Mutating a nanobody against a protein adenylyltransferase

The target is a protein adenylyltransferase, or possibly one domain of it: MDALSLLREHEPELKKRFSVAKIGIFGSFSRREERLDSDVDILVTFQEGKKTFDNFMGTKFYLEDLFQRKVDLVTDAALKPLIREPILQEVVYA

The starting binder is a nanobody (VHH): QVQLVETGGGLVQPGGSLRLSCTASGFTISGKSMHWVRQAPGKGLEWLSGIVGDRDDEFYADSVKGRFTISRDNAKNTLYLQMNSLQPDDTAVYFCAKLNESDKRVIYDYWGQGTQVTVSS

The two are predicted to dock like this:
């Protein structure tokens, strides 16, 4: 599975349905080091005022269906200080 | 046996603060989708806030955004709701609840018995 290519292909739908502003892959999938059972790590930003539970879960479920595996979805605001800069340097945006 | 127990409710004056606690037993709250919901007298259930995922993303209803803060202490298996600037409209029974995410559905699996919050001058 080429997760980045799938994400780029589906980004317009994510923007339309869930008000996604930016979305990217980090972790093992961004480094092409994933195992067969690896979760997909996704960093998302929503349009202003659109970070809602429904948009977050909708994005997560859509991506889990797309990737056929668990998605670890996170917003910028939830990145802990210690891991924030490494993740921001590693993330590959759609 | 799964159990959720809310504490910390009580009587408070308008403008006051309360911190609610919800202690879970029979499962670990870490990584789970945990939420606070309230029911005011004569009204339906109102979702207030959720903390979700392994990264603890937080979400708030517009009616409480900026006044309420959700958090959890995974070591104590306890969910919290810090409520500031309370108004009479906040009078309700407050429940903590666990959502089921594993079936790609958003349904509440387990509920506490609730704790009463009364805001009165």
């Amino acid at each position: 599975m080429d997760a980045l290519s799938l994400l780029r292909e589906h980004e317009p739908e994510l923007k339309k349905r869930f008000s996604v502003a930016k979305i990217g892959i980090f972790g093992s999938f961004s480094r092409r080091e994933e195992r067969l059972d690896s979760d997909v790590d996704i960093l998302v930003t929503f349009q202003e005022g659109k970070k809602t539970f429904d948009n977050f879960m909708g994005t997560k479920f859509y991506l889990e269906d797309l990737f056929q595996r668990k998605v670890d979805l996170v917003t910028d605001a939830a990145l802990k200080p210690l891991i924030r800069e490494p993740i921001l340097q590693e993330v590959v945006y759609a | 046996q799964v159990q959720l127990v809310e504490t910390g409710g009580g009587l408070v004056q308008p403008g006051g603060s309360l911190r609610l606690s919800c202690t879970a037993s029979g499962f670990t709250i870490s990584g789970k989708s945990m939420h606070w919901v309230r029911q005011a007298p004569g009204k339906g259930l109102e979702w207030l806030s959720g903390i979700v995922g392994d990264r603890d993303d937080e979400f708030y209803a517009d009616s409480v955004k900026g006044r309420f803060t959700i958090s959890r202490d995974n070591a104590k298996n306890t969910l919290y709701l810090q409520m500031n600037s309370l108004q009479p409209d906040d009078t309700a029974v407050y429940f903590c609840a666990k959502l089921n995410e594993s079936d790609k559905r958003v349904i509440y699996d387990y509920w506490g018995q609730g704790t009463q919050v009364t805001v009165s001058s």

All structures and binding effects described here are computed, and none is measured. Residues are numbered sequentially along each chain, without an antibody scheme, and belong to the binder unless marked as the target's.

In the starting model, H35, W47, V52, F59, L99 and V106 gather around target F53. The CDR2 loop extends across target F56 to the strand bearing V74 and T75, while CDR3 meets the target helix carrying M57, F61 and D65. Each variant is built on the best design so far, called the template, and compared with it.

1. R55D and D57Y alter CDR2. R55 forms salt bridges with target D41 and D72 and touches target V74; D57 pairs with target K51 and hydrogen-bonds to target T75. Placed in the template, the mutations shift predicted binding very unfavorably. No reliable pose emerges, so the loss cannot be assigned to either.

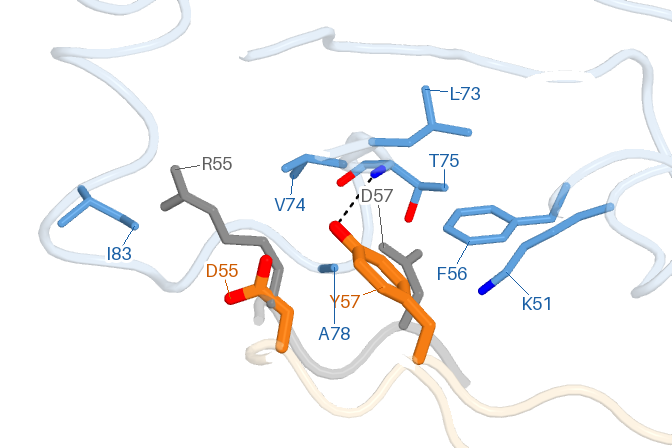
R55D and D57Y are shown near target K51, V74 and T75, with old side chains gray, new ones orange and target residues blue. Each close-up shows one of several predicted models, with close polar atoms joined by dashes; the discussion ignores those that don't recur across predictions.

2. R55W replaces the arginine that pairs with target D41 and D72. This mutation is expected to strengthen the complex. The tryptophan lies against target F26, V74, L79, I83 and I87, and covering this hydrophobic patch probably outweighs the lost salt bridges. The variant becomes the template.

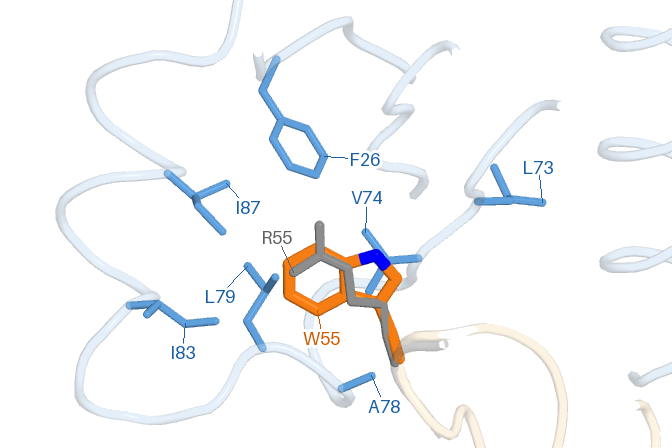
R55W is shown with target F26, V74, L79, I83 and I87.

3. D54H removes a negative charge near target D72, and K104I replaces a CDR3 lysine resting on target F61. When both are applied, modelled binding should persist about unchanged. The new residues only graze those partners, so any relief of repulsion may be small or offset by lost packing.

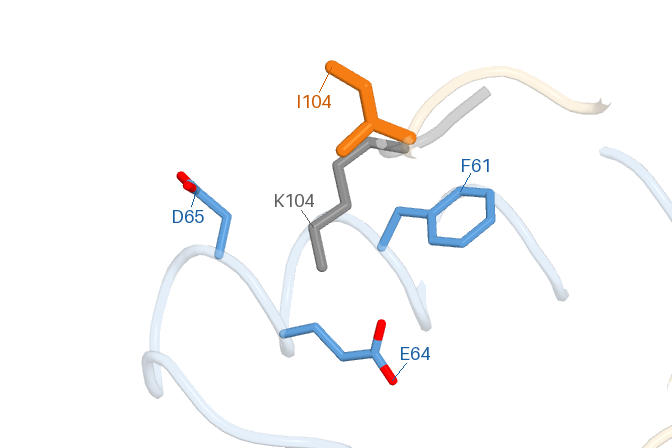
K104I is shown beside target F61, E64 and D65.

4. S33K lengthens a CDR1 serine that brushes target F53, and D54N neutralizes the aspartate near target D72. The pair seems inconsequential for predicted binding. K33 reaches target M57 and N54 removes the like-charge pairing, apparently with no net benefit.

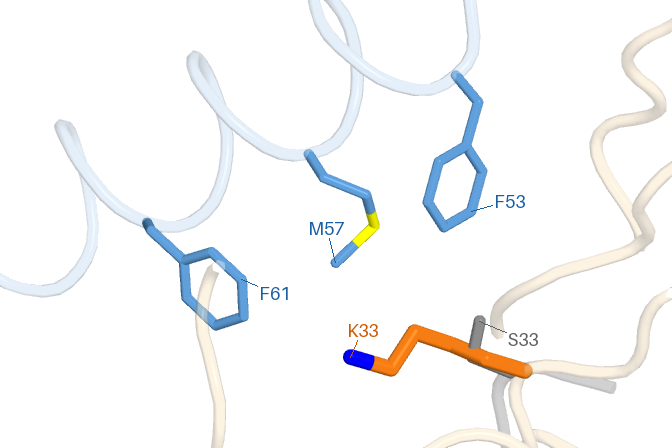
S33K is shown with target F53, M57 and F61.

5. S33Q alone replaces the same serine at the edge of target F53. In the template, it shifts predicted binding unfavorably. Q33 lies against target M57, as K33 does, and the contacts do not explain the decline.

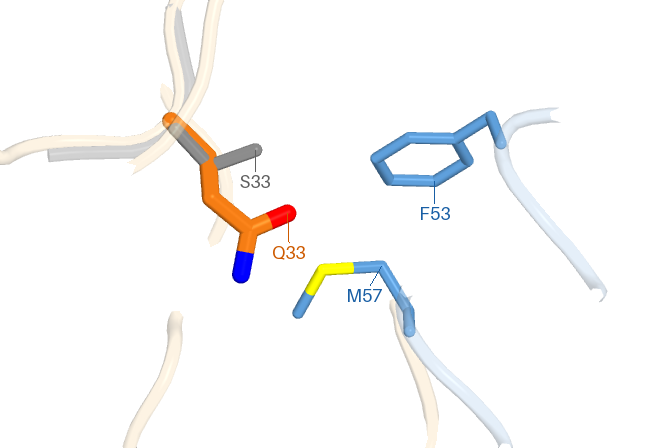
S33Q is shown near target F53 and M57.

6. W55F shrinks the ring on the hydrophobic patch, and D57E lengthens the acid that meets target K51, F56 and T75. Together they are expected to weaken the complex greatly. F55 loses target I87, while E57 keeps the salt bridge and hydrogen bonds. The longer acid may hold these at a geometric cost, although this variant cannot separate the mutations.

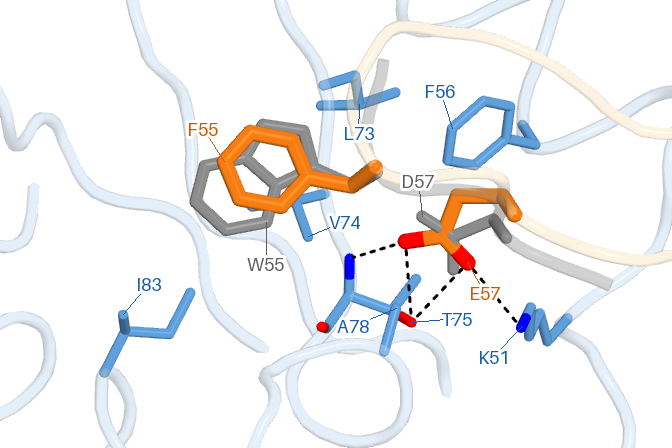
W55F and D57E are shown with target K51, V74, T75 and I83.

7. W55F, on the hydrophobic patch, now accompanies V106P, which replaces a valine touching target F53, M57 and F61. With both applied, computed binding should stay about level. F55 retains target F26, V74 and I83, whereas P106 scarcely reaches target F61. Phenylalanine thus appears tolerable, which points to D57E as the likelier liability in variant 6.

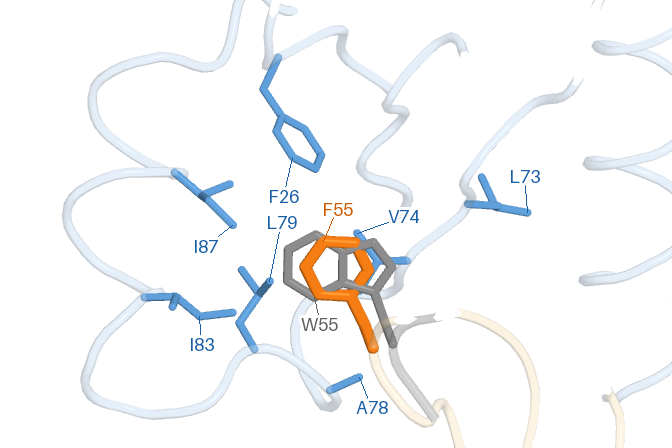
W55F is shown among target F26, V74, L79, I83 and I87.

8. W55M, D57I and E101V change the tryptophan on the patch, the aspartate at target K51 and T75, and a CDR3 glutamate lying on target M57 and F61. The combination seems highly unfavorable to predicted binding. All three new residues find nonpolar contacts, but the polar bonds of position 57 vanish and V52 leaves target F56. Losing those bonds is a plausible cause, though it is not isolated.

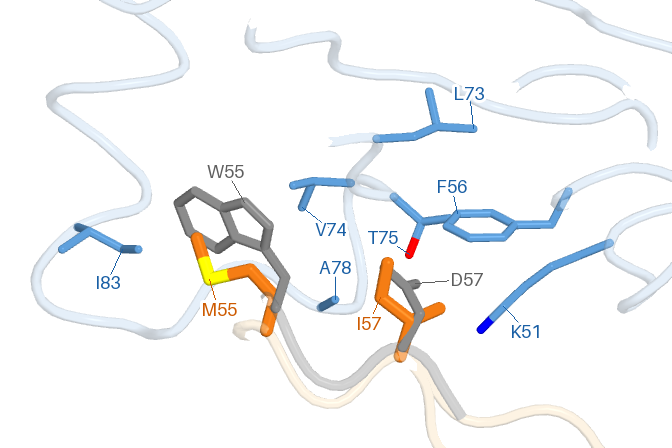
W55M and D57I are shown near target K51, F56, T75 and I83.

9. D57E extends the aspartate at target K51 and T75, while K104S shortens the lysine on target F61. Placed in the template, they shift predicted binding sharply for the worse. E57 again keeps its polar bonds, but S104 has no lasting contact and V52 loses target F56. Both E57 variants fare badly, suggesting that length matters here as well as charge.

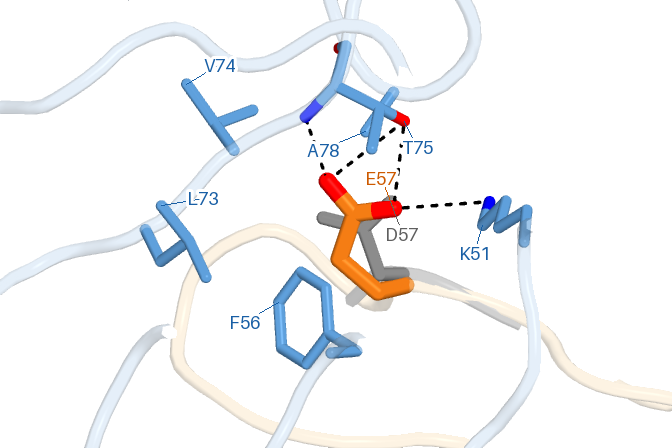
D57E is shown with target K51, F56 and T75.

10. D57Y replaces the same polar anchor, and R105Y replaces a CDR3 arginine that skims target F61. The pair is expected to weaken the complex severely. As in variant 1, which shares D57Y, the binder has no dependable placement. A bulky, neutral ring probably cannot fill the role of the short acid.

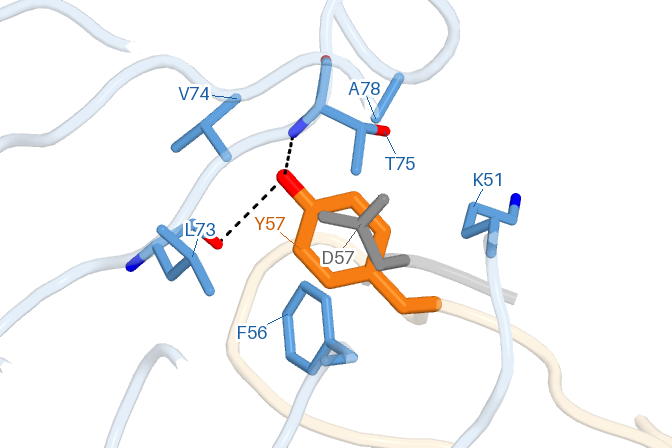
D57Y is shown beside target K51, F56 and T75.

11. F59M replaces a ring spanning target K51, T52, F53 and F56, and L99D replaces a leucine on target F53. When both are applied, modelled binding should weaken greatly. The pose is too uncertain to inspect. Loss of the ring, a new charge beside a hydrophobic surface, or both could be responsible.

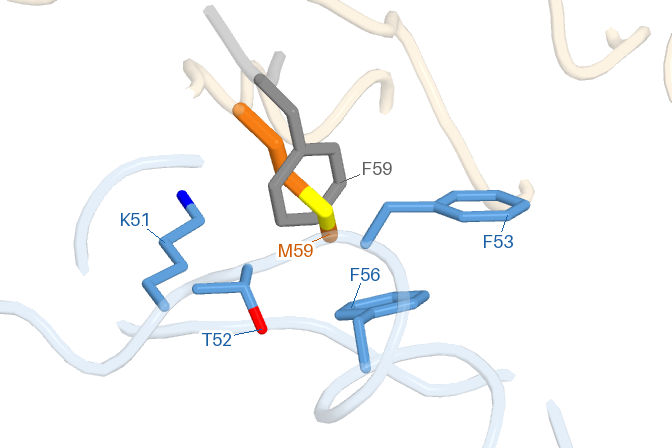
F59M is shown with target K51, T52, F53 and F56.

12. E101W substitutes a large aromatic residue for the glutamate on target M57 and F61. It seems to matter little for predicted binding. W101 keeps both contacts and adds target G58, while D54 gains a salt bridge to target K70. Additional contacts do not necessarily improve a design.

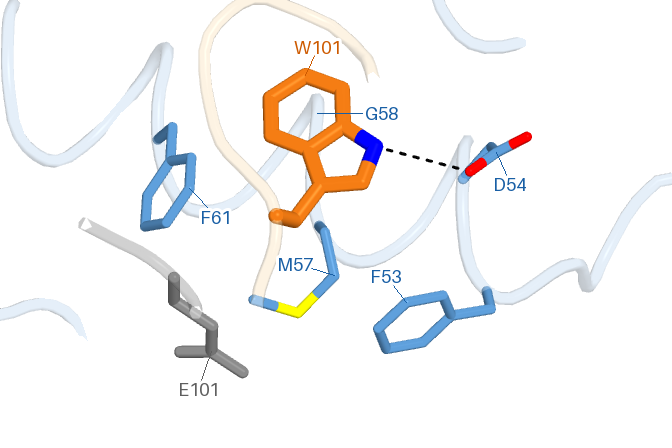
E101W is shown near target M57, G58 and F61, with the old binder laid onto the new pose.

13. W55N puts a small amide in place of the tryptophan covering the hydrophobic patch. In the template, it shifts predicted binding unfavorably. N55 touches target V74 and A78 and makes a backbone hydrogen bond to target K80, but leaves target F26, L79, I83 and I87. The loss of nonpolar burial is the likely cost.

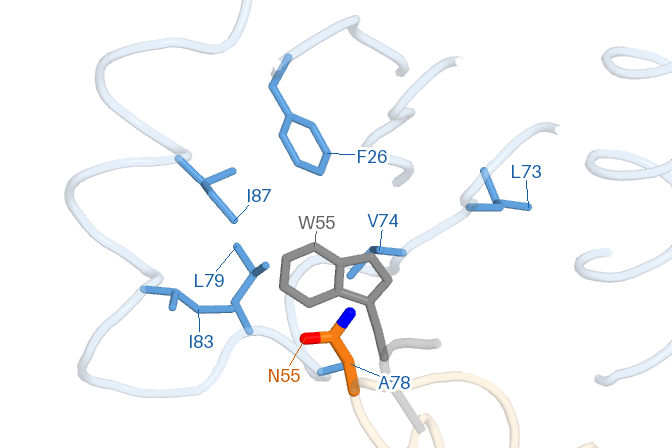
W55N is shown with target F26, V74, A78 and I83.

14. D54G removes the acidic side chain near target D72. It is expected to leave the complex about as stable as before. G54 makes no persistent contact. Together with variants 3 and 4, this suggests that the neighboring like charges cost little.

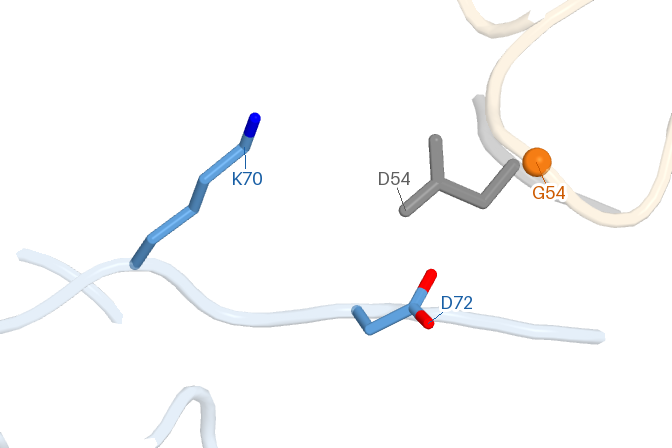
D54G is shown beside target K70 and D72.

15. F59I exchanges the ring on target K51, T52, F53 and F56 for a branched chain. When it is applied, computed binding should weaken. I59 keeps the same partners, and contacts even appear elsewhere, including V52 with target M57 and D54 with target K70. The contacts alone do not explain the loss; a flat ring may simply fit better.

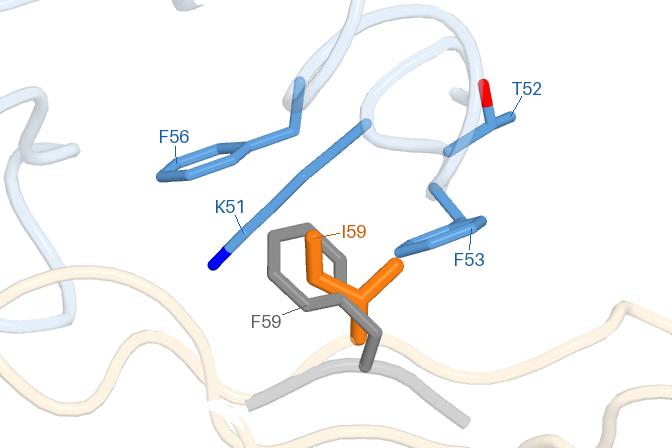
F59I is shown against target K51, T52, F53 and F56.

16. S33Q, at the fringe of target F53, is combined with S102I, at a CDR3 position without lasting target contact. The pair seems favorable to predicted binding. Q33 now rests on target F53, and E101 gains a salt bridge to target K60 while also nearing the like charge of target E64. I102 makes no stable contact, yet S33Q without it is unfavorable, so it may act indirectly by reshaping CDR3. Both mutations enter the template.

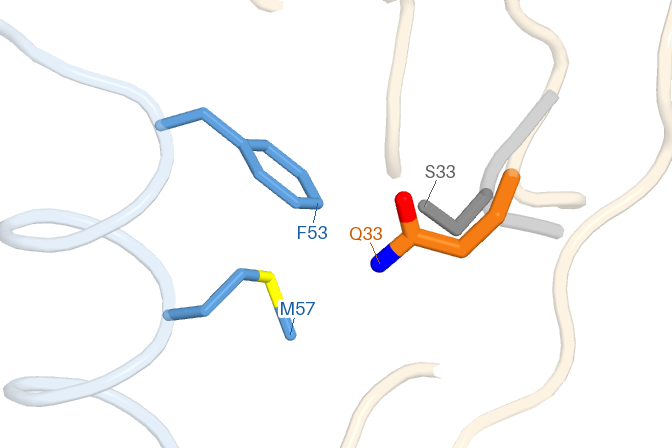
S33Q is shown with target F53 and M57.

17. D109E lengthens a CDR3 acid that has no regular target partner. Placed in the template, it leaves predicted binding about where it was. E109 also stays clear of the target, which probably explains the indifference, and the template is kept.

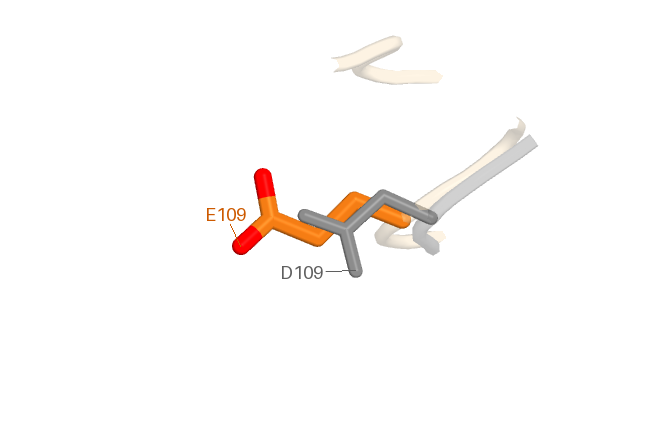
D109E is shown, with no target residue close enough to draw.

18. E58I replaces a residue with a backbone hydrogen bond to target K51, and E101D shortens the acid on target M57, K60 and F61. Together they are expected to weaken the complex greatly. D101 keeps its partners, but I58 loses the hydrogen bond and Q33 leaves target F53. Isoleucine has the same backbone groups as glutamate, so the lost bond suggests a shift in CDR2, though neither mutation can be singled out.

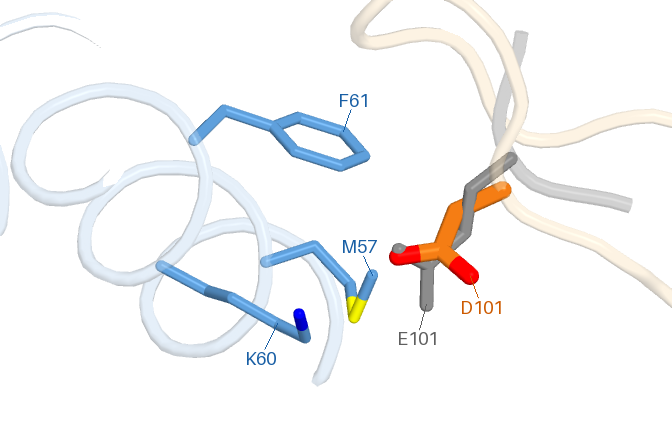
E101D is shown beside target M57, K60 and F61.

19. W55L reduces the side chain on the hydrophobic patch, while L99A and D109E alter residues with no stable target contact in this template. When all three are applied, modelled binding should strengthen. L55 touches target V74 and I83 and makes a backbone hydrogen bond to target K80; A99 and E109 remain unengaged. Elsewhere, E101 settles against target K60, D54 is no longer close to target D72, and D57 leaves target F56. The binder may seat itself better overall, but no single mutation can be credited. All three are retained.

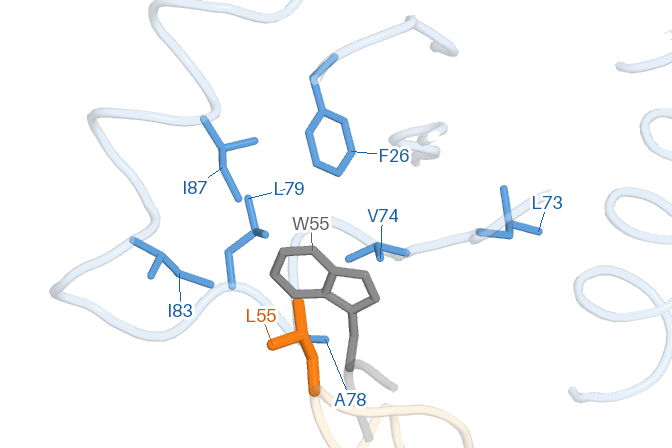
W55L is shown with target V74, L79 and I83.

Variant 19 is the best design overall: QVQLVETGGGLVQPGGSLRLSCTASGFTISGKQMHWVRQAPGKGLEWLSGIVGDLDDEFYADSVKGRFTISRDNAKNTLYLQMNSLQPDDTAVYFCAKANEIDKRVIYEYWGQGTQVTVSS

It carries S33Q, R55L, L99A, S102I and D109E. Its interface is modelled with confidence, and its predicted binding is far better than that of the starting nanobody.

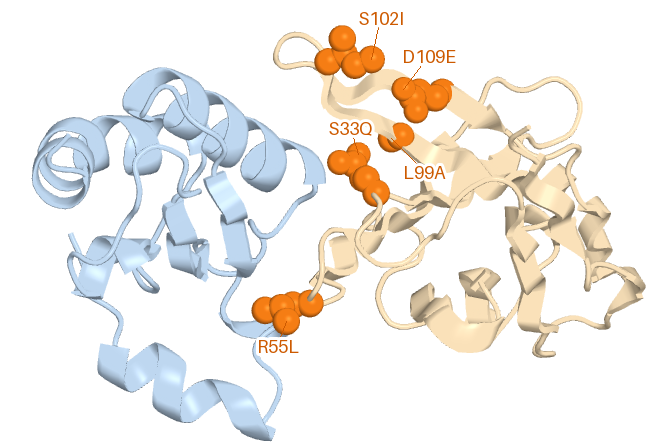
The final complex is shown with the target pale blue, the binder pale orange and the side chains that differ from the start as orange spheres.

For this target, the predictions favor a binder that surrounds target F53 and F56, here with Q33, H35, W47, V52, F59 and V106. Position 59 does better with an aromatic ring than with isoleucine. Position 55 favors a hydrophobic side chain, such as leucine or tryptophan, facing target V74 and I83; arginine and asparagine do less well than tryptophan. Position 57 favors aspartate, a short acid that links target K51 and T75. Every variant replacing it fares far worse, although each also carries another mutation.

The predictions also favor keeping E58 at target K51 together with E101 at target M57, K60 and F61, and using Q33 only alongside I102. They disfavor combining F59M with an acid at position 99. Changes at position 54, added bulk at position 101 and D109E alone offer little expected gain.